Designing a nanobody against archaeal translation initiation factor 1A

We begin with a nanobody of 118 residues, modelled against strands, a loop and a helical stretch of its target, archaeal translation initiation factor 1A. Every structure and outcome here reflects a computed view of the interface, not a laboratory measurement.

The target, possibly a single domain of the protein: MGKNEGRTHDSRRGAPVSYQTKMPNNGEVVGRVSKIVGSTRFLVDCSDGNQRLCIIPGRLRRRFWIKENDVVLVKPWSVQANERGDIVWRYSLMDISKLKNMNMIS

The starting design: QVQLVESGGGLVQAGGSLRLSCAASGFPFSGGIIAWFRRAPGKEREFVAAIFWRIDLKFYTDSVKGRFTISRDHAKNTVSLQMNSLRPEDTAVYYCATYRPEGQRRYWGQGTRVTVSA

This is the structural model for those sequences.
């Protein structure tokens, strides 16, 4: 069973599964989907006070079914950063509870 | 008509505290994110703090972390900003803002003035 060949568990890990709740890195913001405007396009009210038109990249679209009011993690684009971004994660109710219990944001 | 009304501003000496409040008129905060922004004389409006209404997640700009605390009160339908250890550079008009779920329109209050004297 050949594995690795140079692309070892690098970044394409599935839900490493195990780990879980993805935390915002520098530059990422938490948001709430306020409106679905297309099959891959969403308006998102973000934690820095900006509303962004966001898209979900194809590789994540199969993994997450995004609905209105979902809490998501957004990576602003380098251009039009206050207006545009990519959805990079969807938080479940369990994830939200974990964020609160861990006092990650206060 | 949806209106946001800020209150609690005033004049305070450096090192002092103030508590701002934001109340919604004509609708309950129902699932959005409520944010405080401020505008100092001659400057653009800048983000200060935000809280999600449903899940009590809070966010702060770096310059106020540890000094400001945002909170929500579901029974009163209000969001508050407790501002401690105030500095002259916190002097600004403070605005409350939110987006309603059924629309793409941001609503702003008229603002409440905070002046911090040296």
């Amino acid at each position: 069973m050949g594995k690795n060949e140079g692309r070892t568990h690098d970044s394409r890990r599935g839900a490493p599964v195990s780990y879980q709740t993805k935390m915002p890195n520098n530059g990422e913001v938490v948001g709430r989907v306020s409106k679905i405007v297309g099959s891959t396009r969403f308006l998102v009210d973000c934690s820095d006070g900006n509303q962004r038109l966001c898209i979900i990249p194809g590789r994540l679209r199969r993994r997450f079914w995004i609905k209105e009011n979902d809490v998501v993690l957004v990576k602003p684009w380098s251009v039009q950063a206050n207006e545009r971004g990519d959805i990079v994660w969807r938080y479940s109710l369990m994830d939200i509870s974990k964020l609160k219990n861990m006092n990650m944001i206060s | 008509q949806v209106q946001l009304v800020e209150s609690g501003g005033g004049l305070v000496q450096a090192g002092g505290s103030l508590r701002l409040s934001c109340a919604a008129s004509g609708f309950p905060f129902s699932g959005g994110i409520i944010a405080w922004f401020r505008r100092a004389p001659g400057k653009e409006r800048e983000f200060v703090a935000a809280i999600f209404w449903r899940i009590d997640l809070k966010f702060y700009t770096d310059s106020v972390k540890g000094r400001f605390t945002i909170s929500r009160d579901h029974a009163k339908n209000t969001v508050s900003l407790q501002m401690n250890s105030l500095r002259p550079e916190d002097t600004a008009v403070y605005y409350c803002a939110t987006y309603r779920p059924e629309g793409q329109r941001r609503y702003w209050g008229q603002g409440t003035r905070v002046t911090v004297s040296a």

Numbering runs sequentially along each chain, not by an antibody scheme. In the binder's CDR1, G31 makes a backbone hydrogen bond with target R32, and I33 rests against target D45 and S47. In CDR2, F52 covers target V30 and G31, F59 meets target V30, S47 and I105, and I55 and L57 lie along the target's helical residues I96, L99 and K100. In CDR3, Y99 leans on target Q51, Q104 meets target L43, and R106 hydrogen-bonds to the backbone of target G49. Framework residues F37 and F47 sit against the target from S47 to G49.

How would you describe the change in predicted affinity from I33→L/A50→L?

Result: Predicted affinity falls. Binder I33 lies against target D45 and S47, while A50 only grazes S47. With both leucines, the binder cannot be placed reliably. There may be little room for a new shape beside this target loop, though we cannot blame either mutation alone.

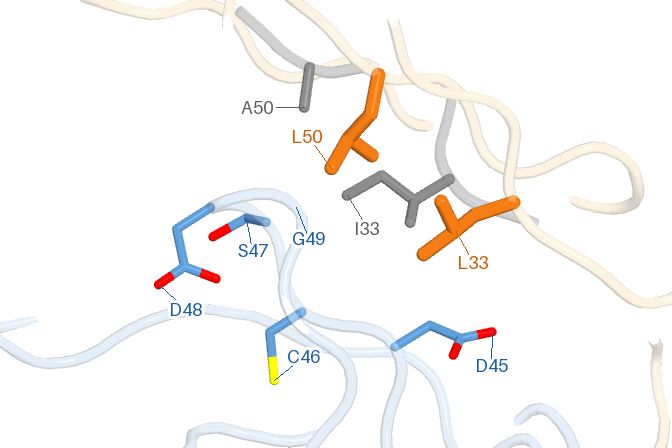
I33→L/A50→L is shown beside target D45 through G49, with old side chains in gray, new ones in orange and target residues in blue. Dashes in these pictures mark polar contacts in a single prediction; the text goes by what most predictions agree on, which may be fewer bonds.

Does Y99→Q weaken the modelled interaction between binder and target?

Result: Yes, the modelled interaction weakens. The CDR3 tyrosine rests on target Q51, and the glutamine variant has no dependable pose. Glutamine plausibly gives up the ring's packing surface without supplying anything to compensate.

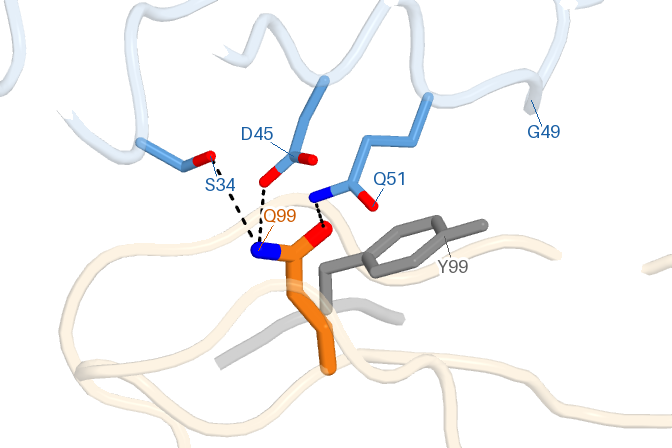
Y99→Q is shown with target S34, D45, G49 and Q51.

If I33→R/Q104→Y were made, would predicted binding suffer?

Result: Yes, predicted binding would suffer. The mutations replace binder residues that touch target D45, S47 and L43, and the new arrangement is uncertain. An arginine near D45 sounds attractive, but a salt bridge needs suitable room and direction as well as opposite charges. The tyrosine could equally be responsible.

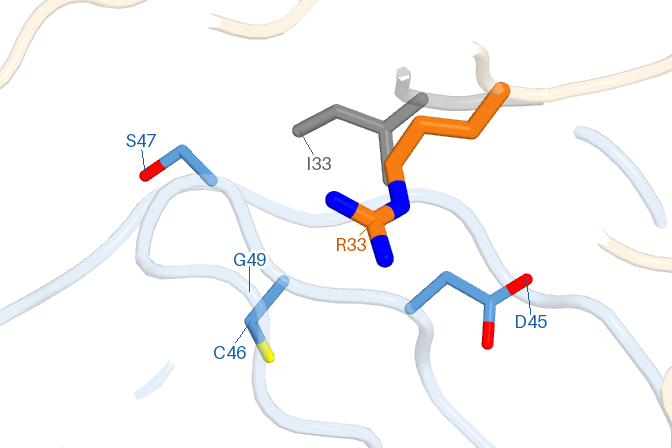
I33→R is shown with target D45, C46, S47 and G49.

What happens to computed affinity when G32→Y/Y99→W is introduced?

Result: Computed affinity falls. Binder G32 just brushes target R32, and Y99 lies on target Q51. Both positions gain bulk, and losing glycine also restricts the CDR1 backbone. Crowding or strain is a reasonable guess, but we have no trustworthy structure to check it against.

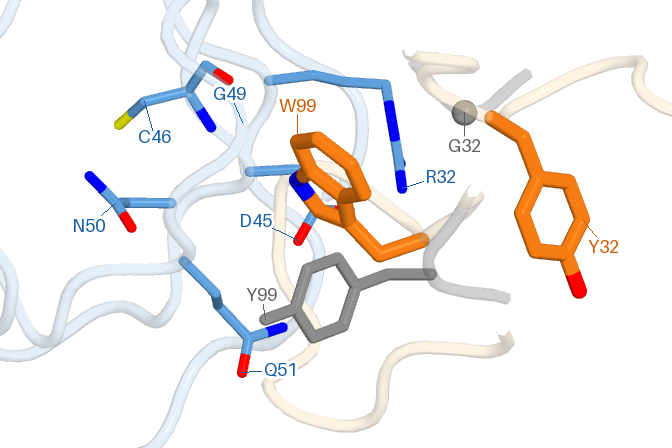
G32→Y/Y99→W is laid onto the earlier pose, near target R32, D45 and Q51.

Is the F59→I variant predicted to be the better binder?

Result: No, it is predicted to be worse. Binder F59 spans target V30, S47 and I105, whereas the isoleucine variant finds no convincing placement. Both side chains are hydrophobic, which suggests that the ring's reach and flat face matter here.

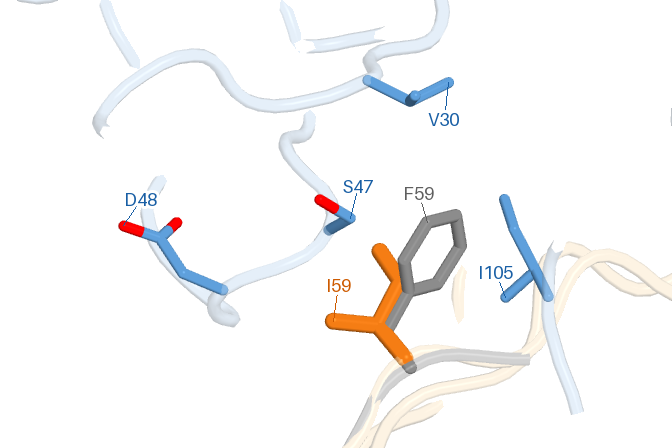
F59→I is laid onto the earlier pose, near target V30, S47, D48 and I105.

How does predicted affinity change with I55→G/R106→Q?

Result: Predicted affinity drops. Glycine removes the binder side chain that meets target I96, and glutamine shortens the one that bonds to the backbone of target G49. Either change could be costly, and the variant's contacts are too uncertain to tell us which.

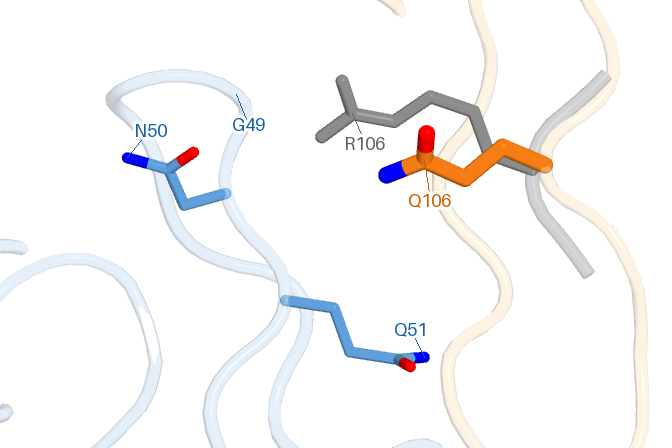
R106→Q is laid onto the earlier pose, near target G49, N50 and Q51.

Is R106→L expected to weaken the interaction?

Result: Yes, a weaker interaction is expected. Leucine's side chain cannot donate the hydrogen bond that binder R106 offers target G49. No reliable pose emerges, but this single mutation does suggest that the arginine contributes, perhaps through that bond.

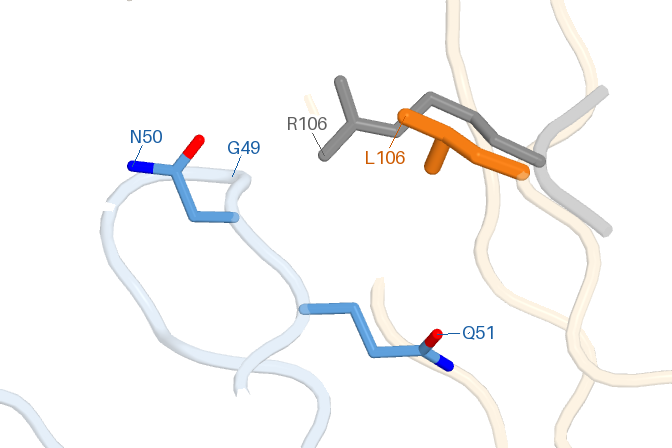
R106→L is overlaid on the earlier pose beside target G49, N50 and Q51.

If we made I55→T/R106→M, would modelled binding suffer?

Result: Yes, modelled binding would suffer, and the binder's position becomes unclear. Threonine offers target I96 less hydrophobic surface than isoleucine does. Methionine keeps much of arginine's length but has no donor for target G49. Either could account for the decline.

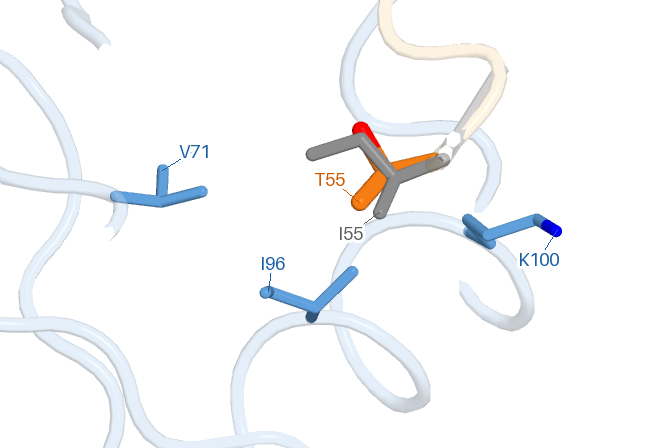
I55→T is overlaid on the earlier pose beside target V71, I96 and K100.

What happens to predicted affinity when the binder carries K58→L/Y99→H?

Result: Predicted affinity falls. Binder K58 has only a glancing contact with target I105, while Y99 rests on target Q51. Histidine's smaller, mostly neutral ring may be a poor substitute, but with paired mutations and no settled pose the cause stays open.

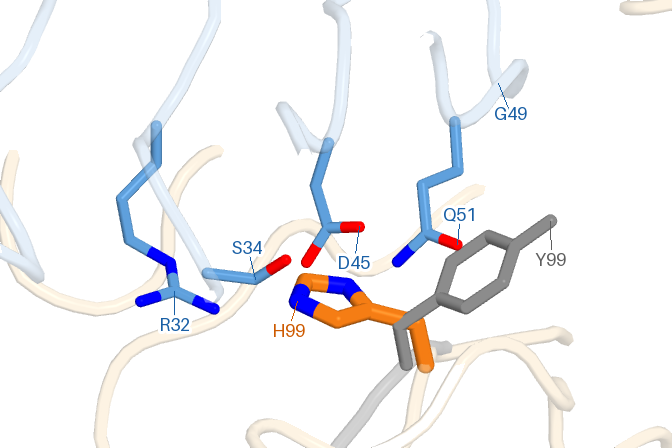
Y99→H is overlaid on the earlier pose beside target R32, S34, D45, G49 and Q51.

Is the I55→G/Q104→K variant predicted to bind better?

Result: No, it is predicted to bind worse. The original binder residues meet target I96 and L43, and their replacements cannot be located with confidence. As before, trimming position 55 accompanies a loss, hinting that bulk there is useful, though it has never been trimmed on its own.

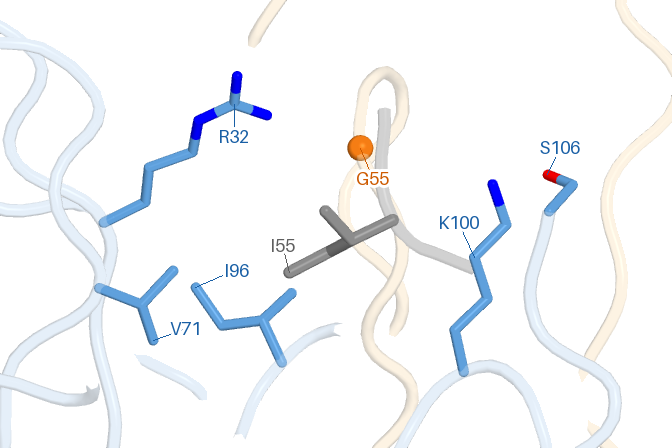
I55→G is shown with target residues including V71, I96 and K100.

What change in predicted affinity follows from G32→D/R106→H?

Result: Predicted affinity declines, so the starting design remains the best design so far. Aspartate might in principle pair with target R32, which binder G32 skims, but there is no credible pose to support that. Histidine may also be too short to reach target G49 as arginine does.

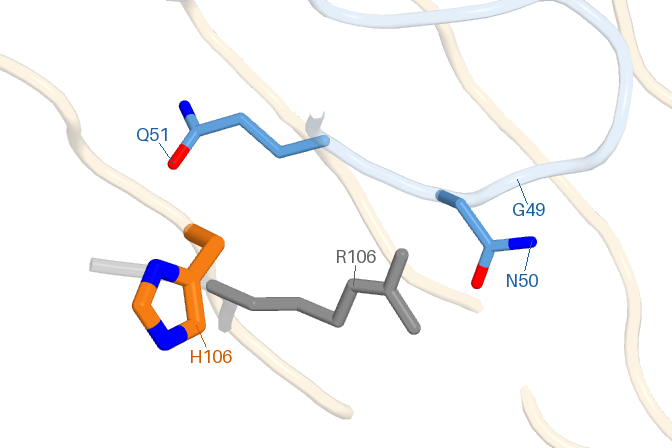
R106→H is laid onto the earlier pose, near target G49, N50 and Q51.

Does I55→Y/Y99→R weaken the modelled interaction?

Result: No, the modelled interaction tightens greatly. Where binder I55 meets only target I96, Y55 spreads across target V71, L93 and I96 and makes a backbone hydrogen bond with target K100. Binder R99 keeps the contact with target Q51 and adds a salt bridge to target D45.

The broad ring seems to suit this hydrophobic patch, while arginine appears long enough to lie along one residue and pair its charge with another. Because the mutations arrive together, we cannot divide the credit. Both are carried forward in the new best design so far.

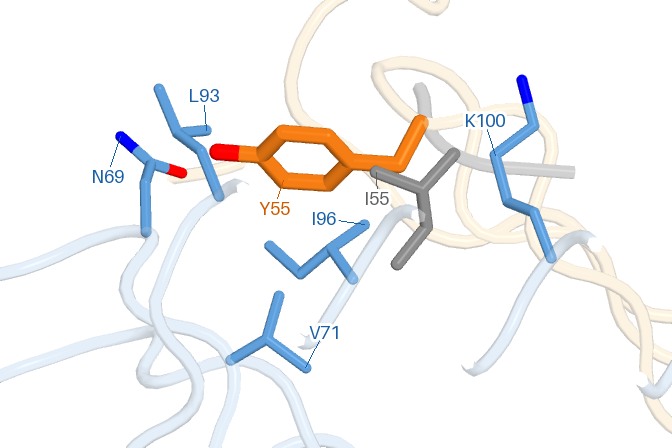
I55→Y is shown with target N69, V71, L93, I96 and K100.

If R54→K were added, would predicted binding suffer?

Result: No, predicted binding would hold about steady. Binder R54 scarcely reaches target N69, and lysine has no consistent contact with the target. Exchanging one positive side chain for another at the margin probably changes little. We keep R54.

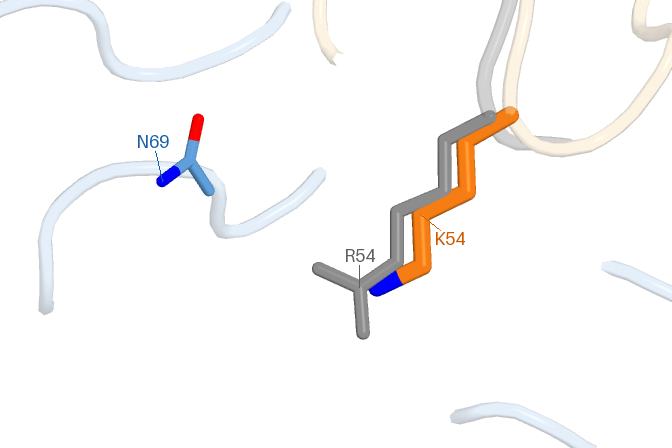
R54→K is shown with target N69.

What happens to computed affinity when G31→Y is introduced into the binder?

Result: Computed affinity rises. The tyrosine preserves the backbone hydrogen bond with target R32 and adds packing against target R32 and N69. A ring can lie well along arginine's long side chain, and this added surface is a likely source of the gain.

Contacts also shift in CDR2. Binder D56 now touches target K100 and forms a salt bridge with it, binder L57 reaches target I96, and binder Y55 loses its backbone hydrogen bond with K100. These changes may contribute too. Y31 joins Y55 and R99 in the best design so far.

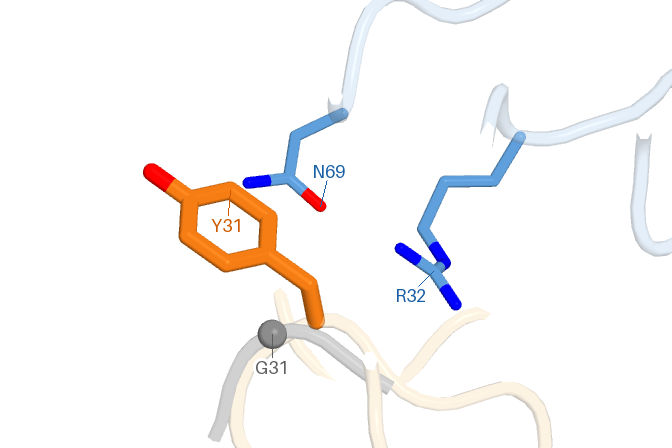
G31→Y is shown with target R32 and N69.

Is the A50→R variant predicted to be the better binder?

Result: No, it is predicted to be far worse. Binder A50 sits just within reach of target S47, and with arginine the complex no longer has a reliable arrangement. Target D48 offers an opposite charge nearby, but the space probably cannot take so large a side chain. That reading also fits the earlier variant containing A50→L. We keep the alanine.

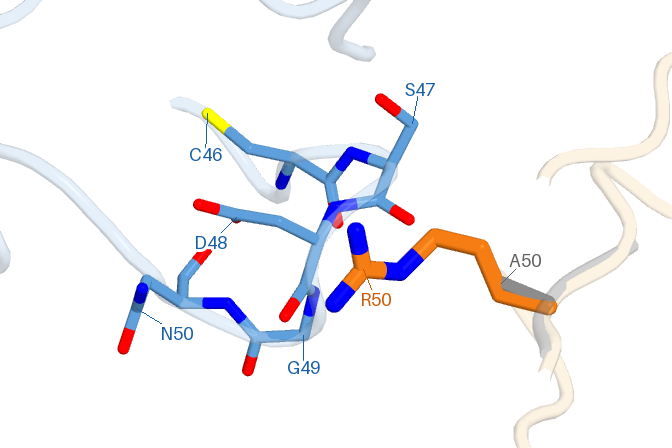
A50→R is laid onto the earlier pose, near target C46 through N50.

How would you describe the change in predicted affinity from Q104→P?

Result: Predicted affinity holds roughly steady. Binder Q104 rests against target L43, whereas proline only brushes target Q51. Elsewhere, binder K58 loses a backbone hydrogen bond with target N103, but binder R72 is no longer close to the like charge of target K100. The lost contacts and the eased repulsion may offset each other. We keep Q104.

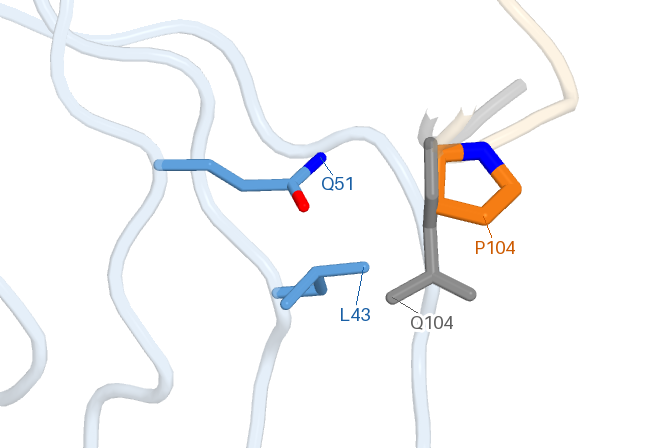
Q104→P is shown with target L43 and Q51.

The best design overall is G31→Y/I55→Y/Y99→R. Its interface is modelled with confidence, and it is predicted to bind far better than the starting design.

Its sequence: QVQLVESGGGLVQAGGSLRLSCAASGFPFSYGIIAWFRRAPGKEREFVAAIFWRYDLKFYTDSVKGRFTISRDHAKNTVSLQMNSLRPEDTAVYYCATRRPEGQRRYWGQGTRVTVSA

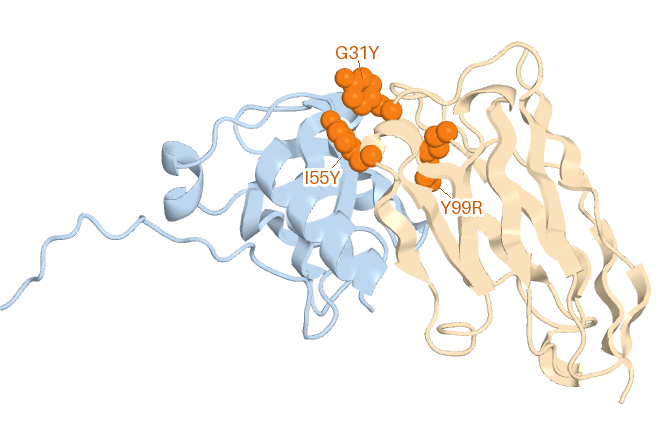
The whole final complex is shown with the target in pale blue, the binder in pale orange and the side chains of G31→Y/I55→Y/Y99→R as orange spheres.

So what does this target want from a binder? The predictions favor a tyrosine at binder position 31, lying against target R32 and N69 with the backbone hydrogen bond intact. They favor, as a pair, a broad aromatic side chain at 55 over target V71, L93 and I96, and a long positive one at 99 that meets target Q51 and bridges to D45. They also favor keeping the ring of binder F59 against target V30 and S47, and the arginine at 106 that bonds to the backbone of target G49. Binder I33, F47, F52 and L57 supply the surrounding packing, and D56 pairs with target K100, although no variant isolates their contributions.

The predictions argue against a bulky residue at binder position 50 and, less firmly because the mutations come in pairs, against enlarging 32, replacing I33 or shrinking 55. Lysine at 54 and proline at 104 are tolerated without predicted gain. A nearby opposite charge is not enough to recommend a mutation: the favored side chains keep the contacts already made at their positions and extend them to neighboring target residues.